The target is Staphylococcal respiratory response protein A.

Target sequence: MEPPAAKHTLTIPGLELHLRKQTVKWQGQPLHLTHLEFFTLAYLARHPGWIFTQEQIYEAVWHEFPEDCGAAVVNIISQLRRKMGPGNPIRTVPHSGYKFELPSAD

Starting binder sequence: MLSEREIKRRLYAPMREIYRLFDEDAENSPAGDRRFRELLREAYPYARQLARAQRAAGRDDPGAQVLAELIAMLAQQ

The two are predicted to dock like this:
Amino acid sequence: MEPPAAKHTLTIPGLELHLRKQTVKWQGQPLHLTHLEFFTLAYLARHPGWIFTQEQIYEAVWHEFPEDCGAAVVNIISQLRRKMGPGNPIRTVPHSGYKFELPSAD
Amino acid sequence: MLSEREIKRRLYAPMREIYRLFDEDAENSPAGDRRFRELLREAYPYARQLARAQRAAGRDDPGAQVLAELIAMLAQQ
């Protein structure tokens, strides 16, 4: 029996995010993220494969209208990639933005 | 009728305050938890209104959709 979708939890293969607690497990290991890093990851992971521009990410995560936002977003993505390691799911789509790539079915 | 920009202002302000609660780890106290829920209650109607306004205008803006979905997940309790 699968319980109803757990409240406050976003779960996809390899990743579990608890939105209220701001806790994350990646490949079974907890990650320590700032709230900006956490919500950026949650934002991208909500719909794997969807491409979001730097402006879309900035506005949704910082809760501010975008202005000169590229460096801030690049820095957060870099920190996420560093913390998640070389198998991380965050992909740059040249000239378009970023996406969360689902792990391939094995 | 509120403009999309004004809807965003009313959405973003309580969400930024939620971040301050997280920074201070204040949401784990009874008072902080009440404030957190109060801020979500303030933000959630505007998140829904934003998503509806963009859909009614025929704009394909997945960024606003995802934000509204995350806020809705946070507001469930």
């Amino acid at each position: 029996m699968e319980p109803p979708a757990a409240k406050h939890t976003l779960t996809i293969p390899g990743l579990e995010l608890h939105l209220r607690k701001q806790t994350v497990k990646w490949q079974g290991q907890p990650l320590h993220l700032t709230h900006l890093e956490f919500f950026t990851l949650a934002y991208l992971a909500r719909h794997p494969g969807w491409i979001f521009t730097q402006e879309q990410i900035y506005e949704a995560v910082w809760h501010e209208f975008p202005e000169d936002c590229g460096a801030a977003v690049v820095n957060i993505i870099s920190q996420l990639r560093r913390k998640m390691g070389p198998g991380n799911p965050i992909r740059t789509v040249p000239h378009s933005g970023y996406k969360f790539e689902l792990p391939s079915a094995d | 009728m509120l403009s999309e920009r004004e809807i965003k202002r009313r959405l973003y302000a309580p969400m930024r305050e939620i971040y301050r609660l997280f920074d201070e780890d204040a949401e784990n106290s009874p008072a902080g938890d009440r404030r957190f829920r109060e801020l979500l209650r303030e933000a959630y109607p505007y998140a829904r209104q934003l998503a509806r306004a963009q859909r009614a205008a025929g704009r394909d803006d997945p960024g606003a959709q995802v934000l509204a979905e995350l806020i809705a997940m946070l507001a469930q309790q």

All structures and binding outcomes described here are computed predictions, not measurements.

## Design 1: positions 15 and 69

Q: Binder M15 rests against target H63, while binder E69 forms a salt bridge with target R46 and a hydrogen bond with target H47. What happens with M to R at position 15 and E to D at position 69?

A: The pair is predicted to be severely damaging, so the starting design stays. The binder cannot be placed reliably on the target. Added charge at 15 or shorter reach at 69 could be responsible.

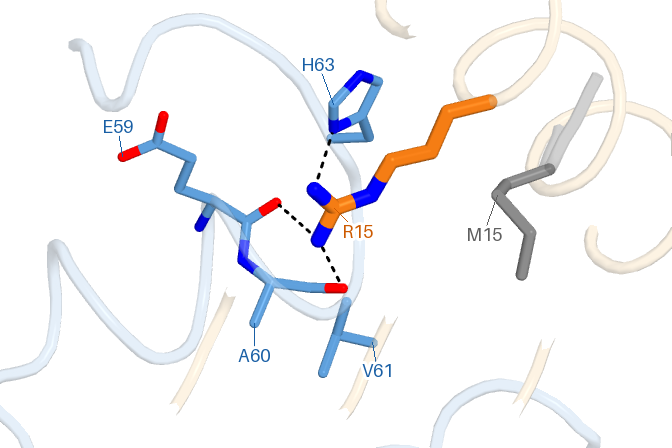
M to R at position 15 near target E59, A60, V61 and H63, with the old side chain gray, the new one orange and target residues blue. In every panel, a dashed line is a polar contact in that particular model; the text goes by what most predictions agree on, which may be fewer bonds.

## Design 2: position 45

Q: P45, in the binder's second helix, makes no lasting contact with the target. Does P to F at position 45 matter?

A: Predicted affinity is higher, making this the best design so far. F45 does not engage the target either, so contacts don't explain the gain. Proline interrupts helical hydrogen bonding, and replacing it may steady the fold.

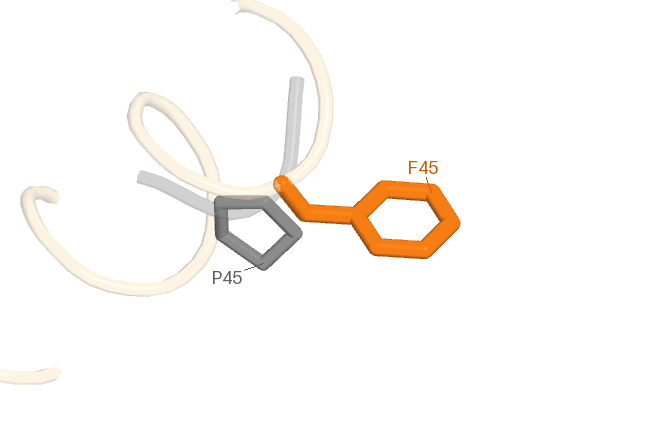
P to F at position 45, with no target residue close enough to draw.

## Design 3: positions 60 and 62

Q: Binder D60 lies in a loop without a steady target partner, and P62, early in the third helix, leans on target W50. What follows from D to N at position 60 and P to R at position 62?

A: The modelled interface improves, and both swaps are carried forward. N60 grazes target Q56, and R62 keeps the contact with W50. Replacing proline may let the helix settle better, but neither swap can be credited alone.

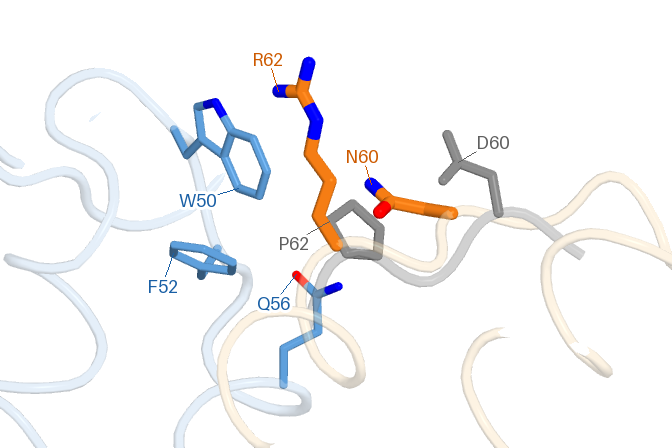
P to R at position 62 and D to N at position 60, near target W50, F52 and Q56.

## Design 4: positions 22 and 60

Q: F22, in the binder's first helix, touches target Q22 and F39, while binder N60 brushes target Q56. How do F to L at position 22 and N to D at position 60 fare?

A: They score level with the best design so far and are not kept. L22 meets target R20 and F39, and D60 hydrogen-bonds to Q56. That bond may offset losses elsewhere, including the salt bridge from binder D33 to target R20.

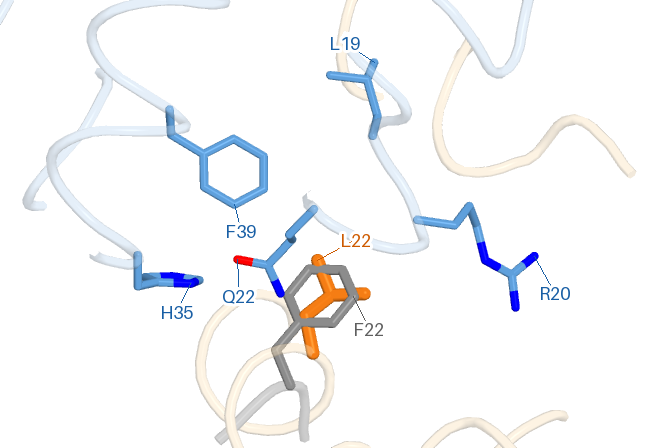
F to L at position 22, near target R20, Q22, H35 and F39.

## Design 5: positions 15 and 74

Q: Binder M15 contacts target H63, and binder L74, late in the third helix, contacts target L19. What about M to F at position 15 with L to V at position 74?

A: Predicted affinity is lower, and both swaps are dropped. F15 still meets H63 and V74 touches target L19 and R20, but binder R16 loses its hydrogen bond to the H63 backbone. The rigid ring may disturb that bond, or valine may suit the helix less well.

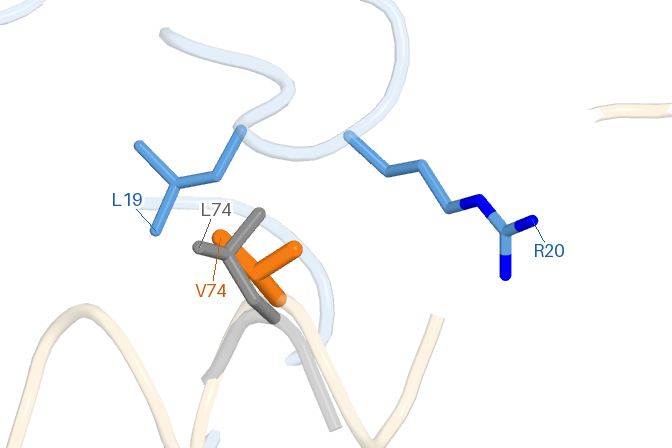
L to V at position 74, beside target L19 and R20.

## Design 6: position 23

Q: D23, in the binder's first helix, hydrogen-bonds to target H35. What does D to E at position 23 do?

A: The swap is predicted to be tolerated, but is not adopted. E23 lies against H35 without the hydrogen bond, which suggests that simple packing can stand in for it.

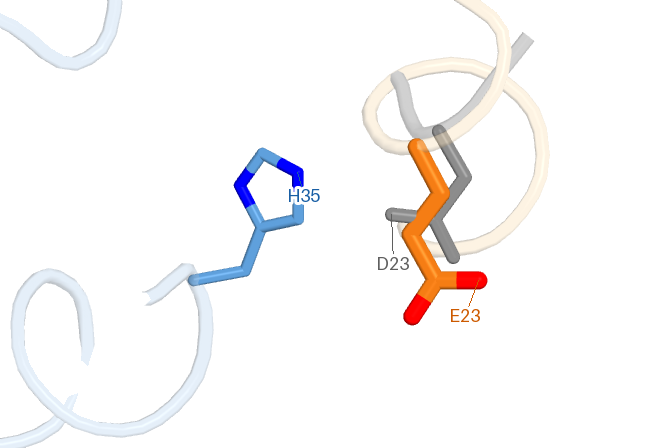
D to E at position 23, beside target H35.

## Design 7: positions 23 and 62

Q: Binder D23 bonds to target H35, and binder R62 rests on target W50. What if D to E at position 23 comes with R to Q at position 62?

A: Predicted affinity is about the same, and the best design so far stands. E23 touches H35, and Q62 touches W50. Since E23 was neutral alone, the positive charge at 62 appears dispensable.

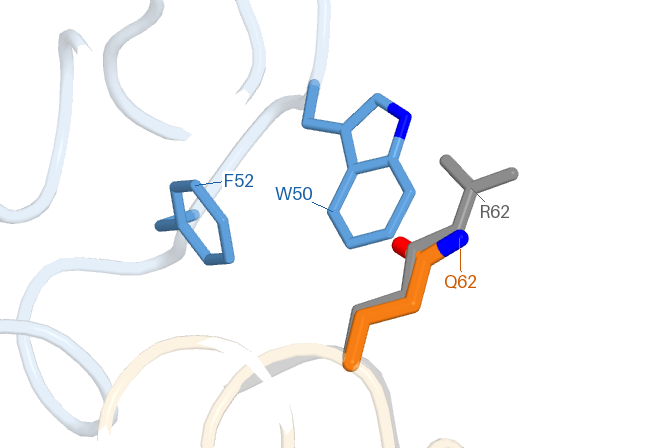
R to Q at position 62, beside target W50 and F52.

## Design 8: position 77

Q: The binder's last residue, Q77, lies against target H8 and R20. What is the effect of Q to A at position 77?

A: The design scores alongside the best design so far, so Q77 stays. A77 only skims R20, implying that the glutamine's contacts contribute little.

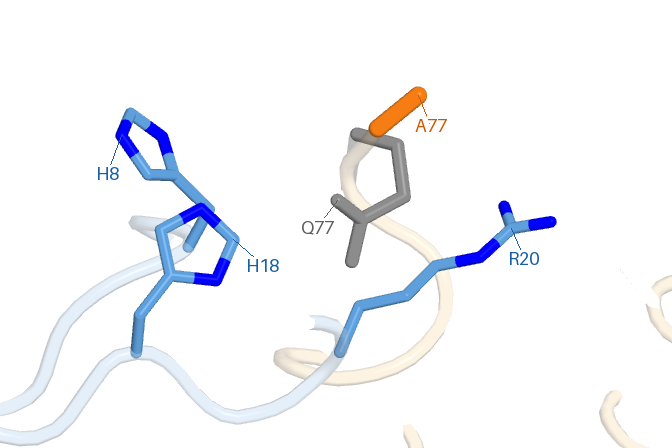
Q to A at position 77, near target H8, H18 and R20.

## Design 9: positions 69 and 73

Q: In the binder's third helix, E69 pairs with target R46 and H47, and M73 covers target L10 and L19. What comes of E to A at position 69 and M to G at position 73?

A: The modelled interface deteriorates, and neither swap is kept. A69 touches R46 but loses the salt bridge and the hydrogen bond to H47. G73 has only glancing contact with target A6, K7, H8 and L19. Lost polar bonds, lost hydrophobic packing and glycine's flexibility could all contribute.

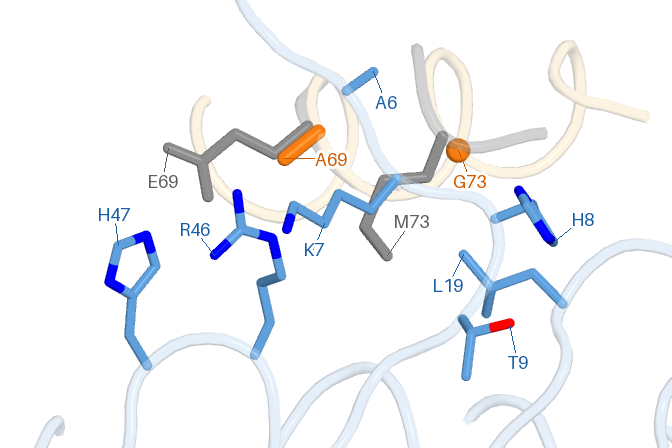
M to G at position 73 and E to A at position 69, near target H8, L19, R46 and H47.

## Design 10: positions 22 and 66

Q: Binder F22 meets target Q22 and F39, while binder V66 sits among target Y43, R46, W50 and F52. How do F to L at position 22 and V to A at position 66 compare?

A: The pair is predicted to be tolerated, without replacing the best design so far. L22 shifts to target R20, and A66 retains Y43 and F52. New packing by binder L67, L70 and M73 may compensate for the smaller side chains.

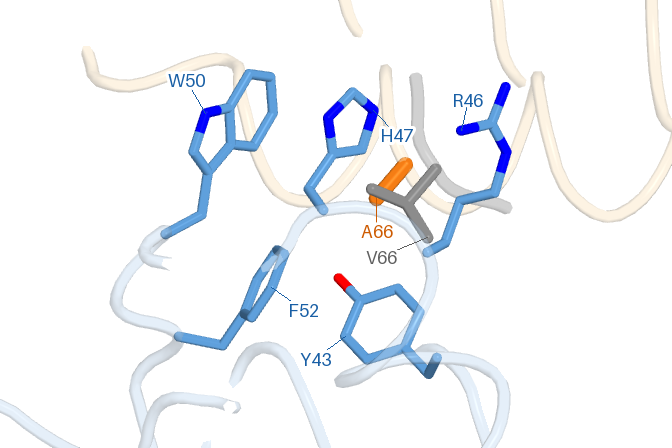
V to A at position 66, among target Y43, R46, H47, W50 and F52.

## Design 11: positions 5 and 77

Q: R5, early in the binder's first helix, lies on target F65, and binder Q77 touches target H8 and R20. What do R to F at position 5 and Q to W at position 77 bring?

A: Predicted affinity hardly moves, and both are set aside. F5 keeps the F65 contact, while W77 just brushes target A6. An aromatic ring and arginine's long side chain may serve similarly against F65.

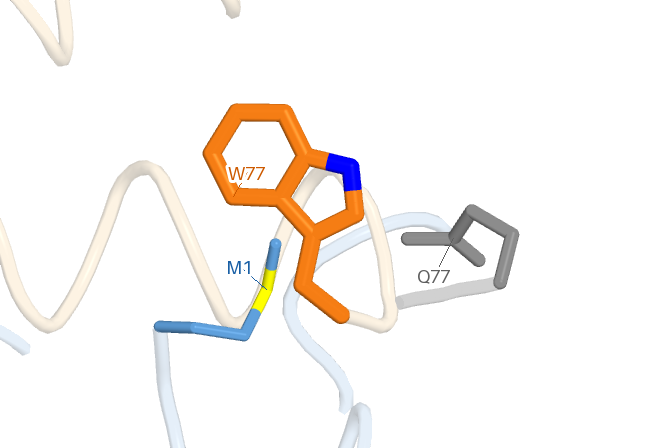
Q to W at position 77 near target M1, with the old binder laid onto the new pose.

## Design 12: positions 27 and 77

Q: Binder loop residue E27 has a backbone hydrogen bond with target R20, and binder Q77 contacts target H8 and R20. What happens with E to D at position 27 and Q to E at position 77?

A: The design roughly ties with the best design so far and is not adopted. D27 keeps the hydrogen bond and adds a salt bridge to R20, while E77 grazes H8. The bridge may add little because water competes for exposed charges.

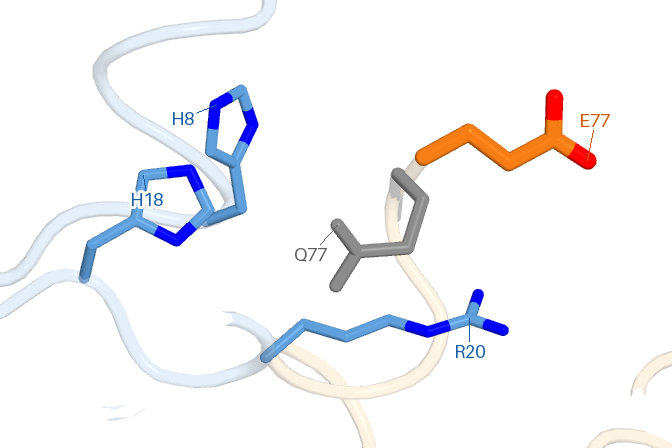
Q to E at position 77, near target H8, H18 and R20.

## Design 13: positions 51 and 77

Q: A51, in the binder's second helix, has no stable target contact, whereas binder Q77 meets target H8 and R20. What follows from A to Y at position 51 and Q to A at position 77?

A: This scores below the best design so far and is dropped. Y51 finds no steady target partner, and A77 skims H8. Because A77 alone was neutral in design 8, the tyrosine is the likely cause, perhaps by crowding the binder's own fold.

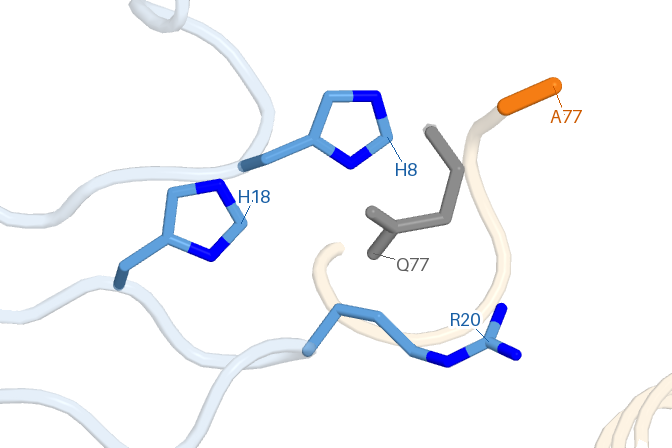
Q to A at position 77, with target H8, H18 and R20.

## Design 14: positions 19 and 66

Q: Binder Y19 touches target F39 and H63, hydrogen-bonding to H63 and the backbone of target V61. Binder V66 contacts target Y43, R46, W50 and F52. What about Y to F at position 19 with V to T at position 66?

A: The pair is predicted to be advantageous and becomes the best design so far. F19 gives up the hydrogen bonds and nestles against target L36, F39 and H63, while T66 trades W50 for target H47. Binder L67 and L70 now reach F39 too. Better hydrophobic packing around F39 is a plausible reason, though neither swap is tested alone.

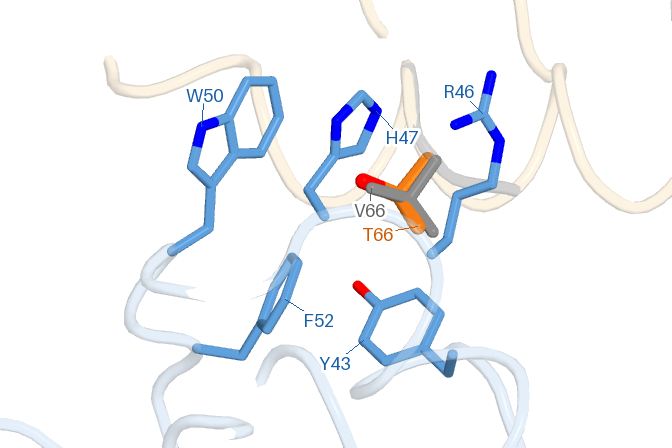
V to T at position 66, among target Y43, R46, H47, W50 and F52.

## Design 15: positions 22 and 70

Q: Binder F22 now touches target Q22 and H35, and binder L70 sits against target F39, A42, Y43 and R46. How do F to Y at position 22 and L to K at position 70 fare?

A: Predicted affinity is far lower, and both swaps are discarded. No dependable bound arrangement emerges. Lysine probably brings charge into a largely hydrophobic patch beside the positive R46, although Y22 may also contribute.

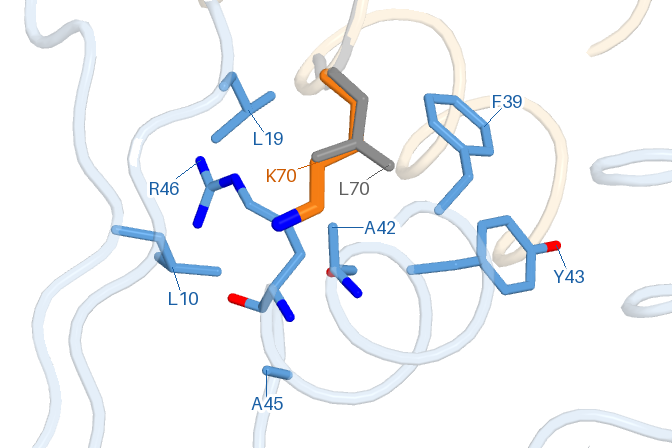
L to K at position 70, laid onto the earlier design's pose near target L19, F39, A42, Y43 and R46.

## Design 16: positions 60 and 70

Q: Binder N60 lightly touches target Q56, and binder L70 contacts target F39, A42, Y43 and R46. What results from N to Q at position 60 and L to K at position 70?

A: The design scores far below the best design so far and is dropped. Again the binder cannot be placed with confidence. The same result with a different companion swap points to K70, likely through the cost of burying its charge.

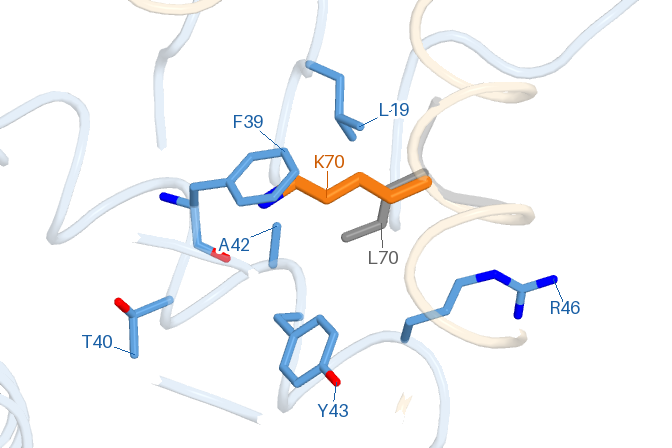
L to K at position 70, overlaid on the earlier design's pose beside target F39, T40, A42, Y43 and R46.

## Design 17: position 77

Q: Binder Q77 now only grazes target H8 and R20. Does Q to M at position 77 change anything?

A: The swap is predicted to be tolerated, and Q77 stays. M77 has no persistent target contact, though binder M73 and L74 gain backbone hydrogen bonds with H8. The binder's tail seems able to rearrange at little cost.

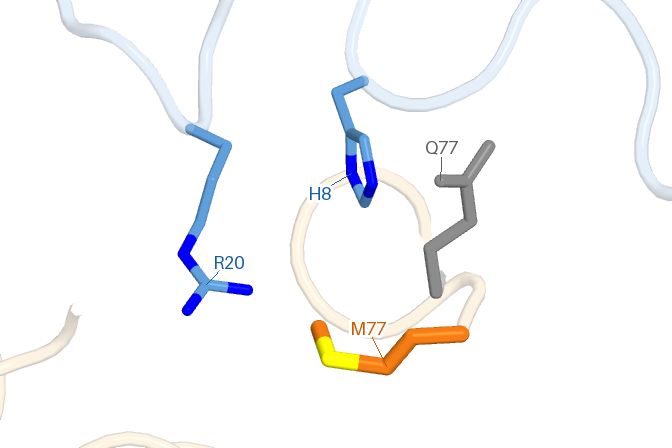
Q to M at position 77, near target H8 and R20.

## Design 18: positions 19 and 74

Q: Binder F19 contacts target L36, F39 and H63, and binder L74 contacts target L19. What happens with F to L at position 19 and L to F at position 74?

A: The modelled interface deteriorates, so neither swap is kept. F74 adds contacts with target R20 and F39, but the binder's new L19 misses target L36, and binder L67 and L70 lose F39. The smaller residue at 19, the larger one at 74, or both may upset the packing there.

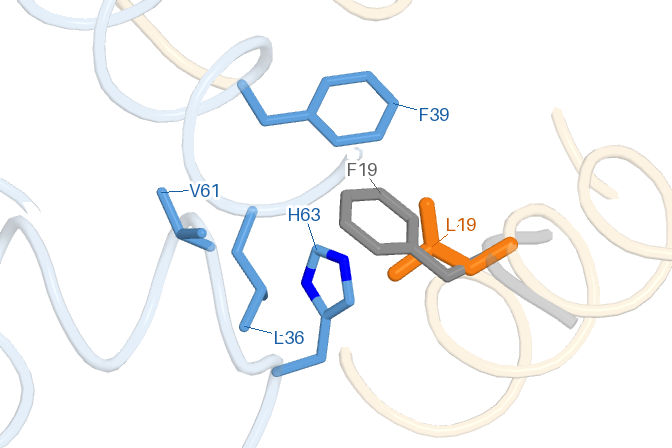
F to L at position 19, near target L36, F39, V61 and H63.

## Design 19: positions 9 and 16

Q: In the binder's first helix, R9 rests on target F65, while R16 touches target H63 and hydrogen-bonds to its backbone. What do R to K at position 9 and R to D at position 16 do?

A: Predicted affinity is essentially unchanged, and the swaps are not adopted. K9 keeps the F65 contact, while D16 scarcely reaches H63. The R16 bond thus seems dispensable, so its loss alone probably doesn't explain design 5.

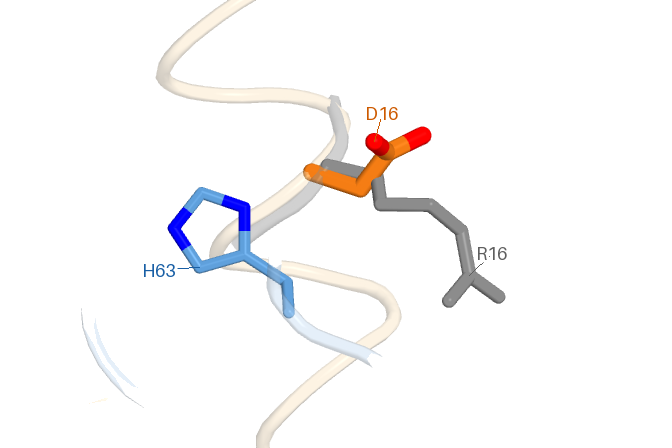
R to D at position 16, beside target H63.

## The overall best design

Design 14 is the best overall, scoring far above the start with a confidently predicted interface. It carries Y to F at position 19, P to F at position 45, D to N at position 60, P to R at position 62 and V to T at position 66.

Final binder sequence: MLSEREIKRRLYAPMREIFRLFDEDAENSPAGDRRFRELLREAYFYARQLARAQRAAGRNDRGAQTLAELIAMLAQQ

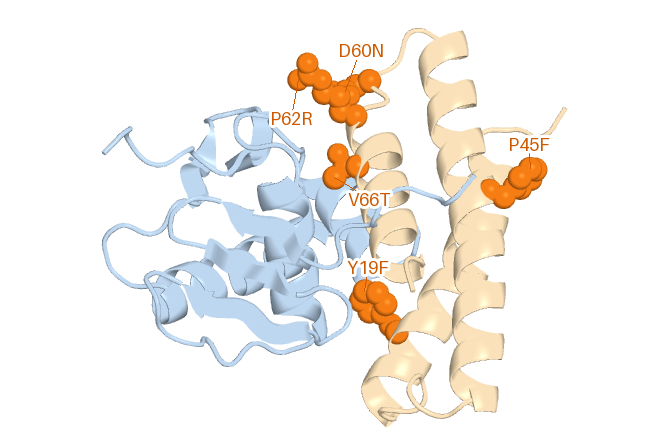
The final complex, with the target pale blue, the binder pale orange and side chains that differ from the start as orange spheres.

## What this target wants from a binder

The predictions favor a hydrophobic center around target F39, supplied by the binder's first and third helices. That means phenylalanine at binder position 19 and leucines at 67 and 70, with a compact residue such as threonine at 66 against target Y43 and F52. Alongside, they favor binder E69 for target R46 and H47, binder M73 and L74 for target L19, and binder M15 for target H63. Most of these preferences rest on paired swaps. Position 67 is never varied, nor are binder K8 and Y12, which engage target E59 and F65.

The edges look more forgiving, as binder positions 5, 9, 16, 23, 27 and 77 accept the swaps tried, 22 accepts leucine and 62 accepts glutamine. Away from the interface, phenylalanine is favored over proline at 45.

Above all, the predictions argue against lysine at binder position 70. They also disfavor tyrosine at 51, trimming 69 and 73 together, pairing phenylalanine at 15 with valine at 74, and moving the aromatic ring from 19 to 74.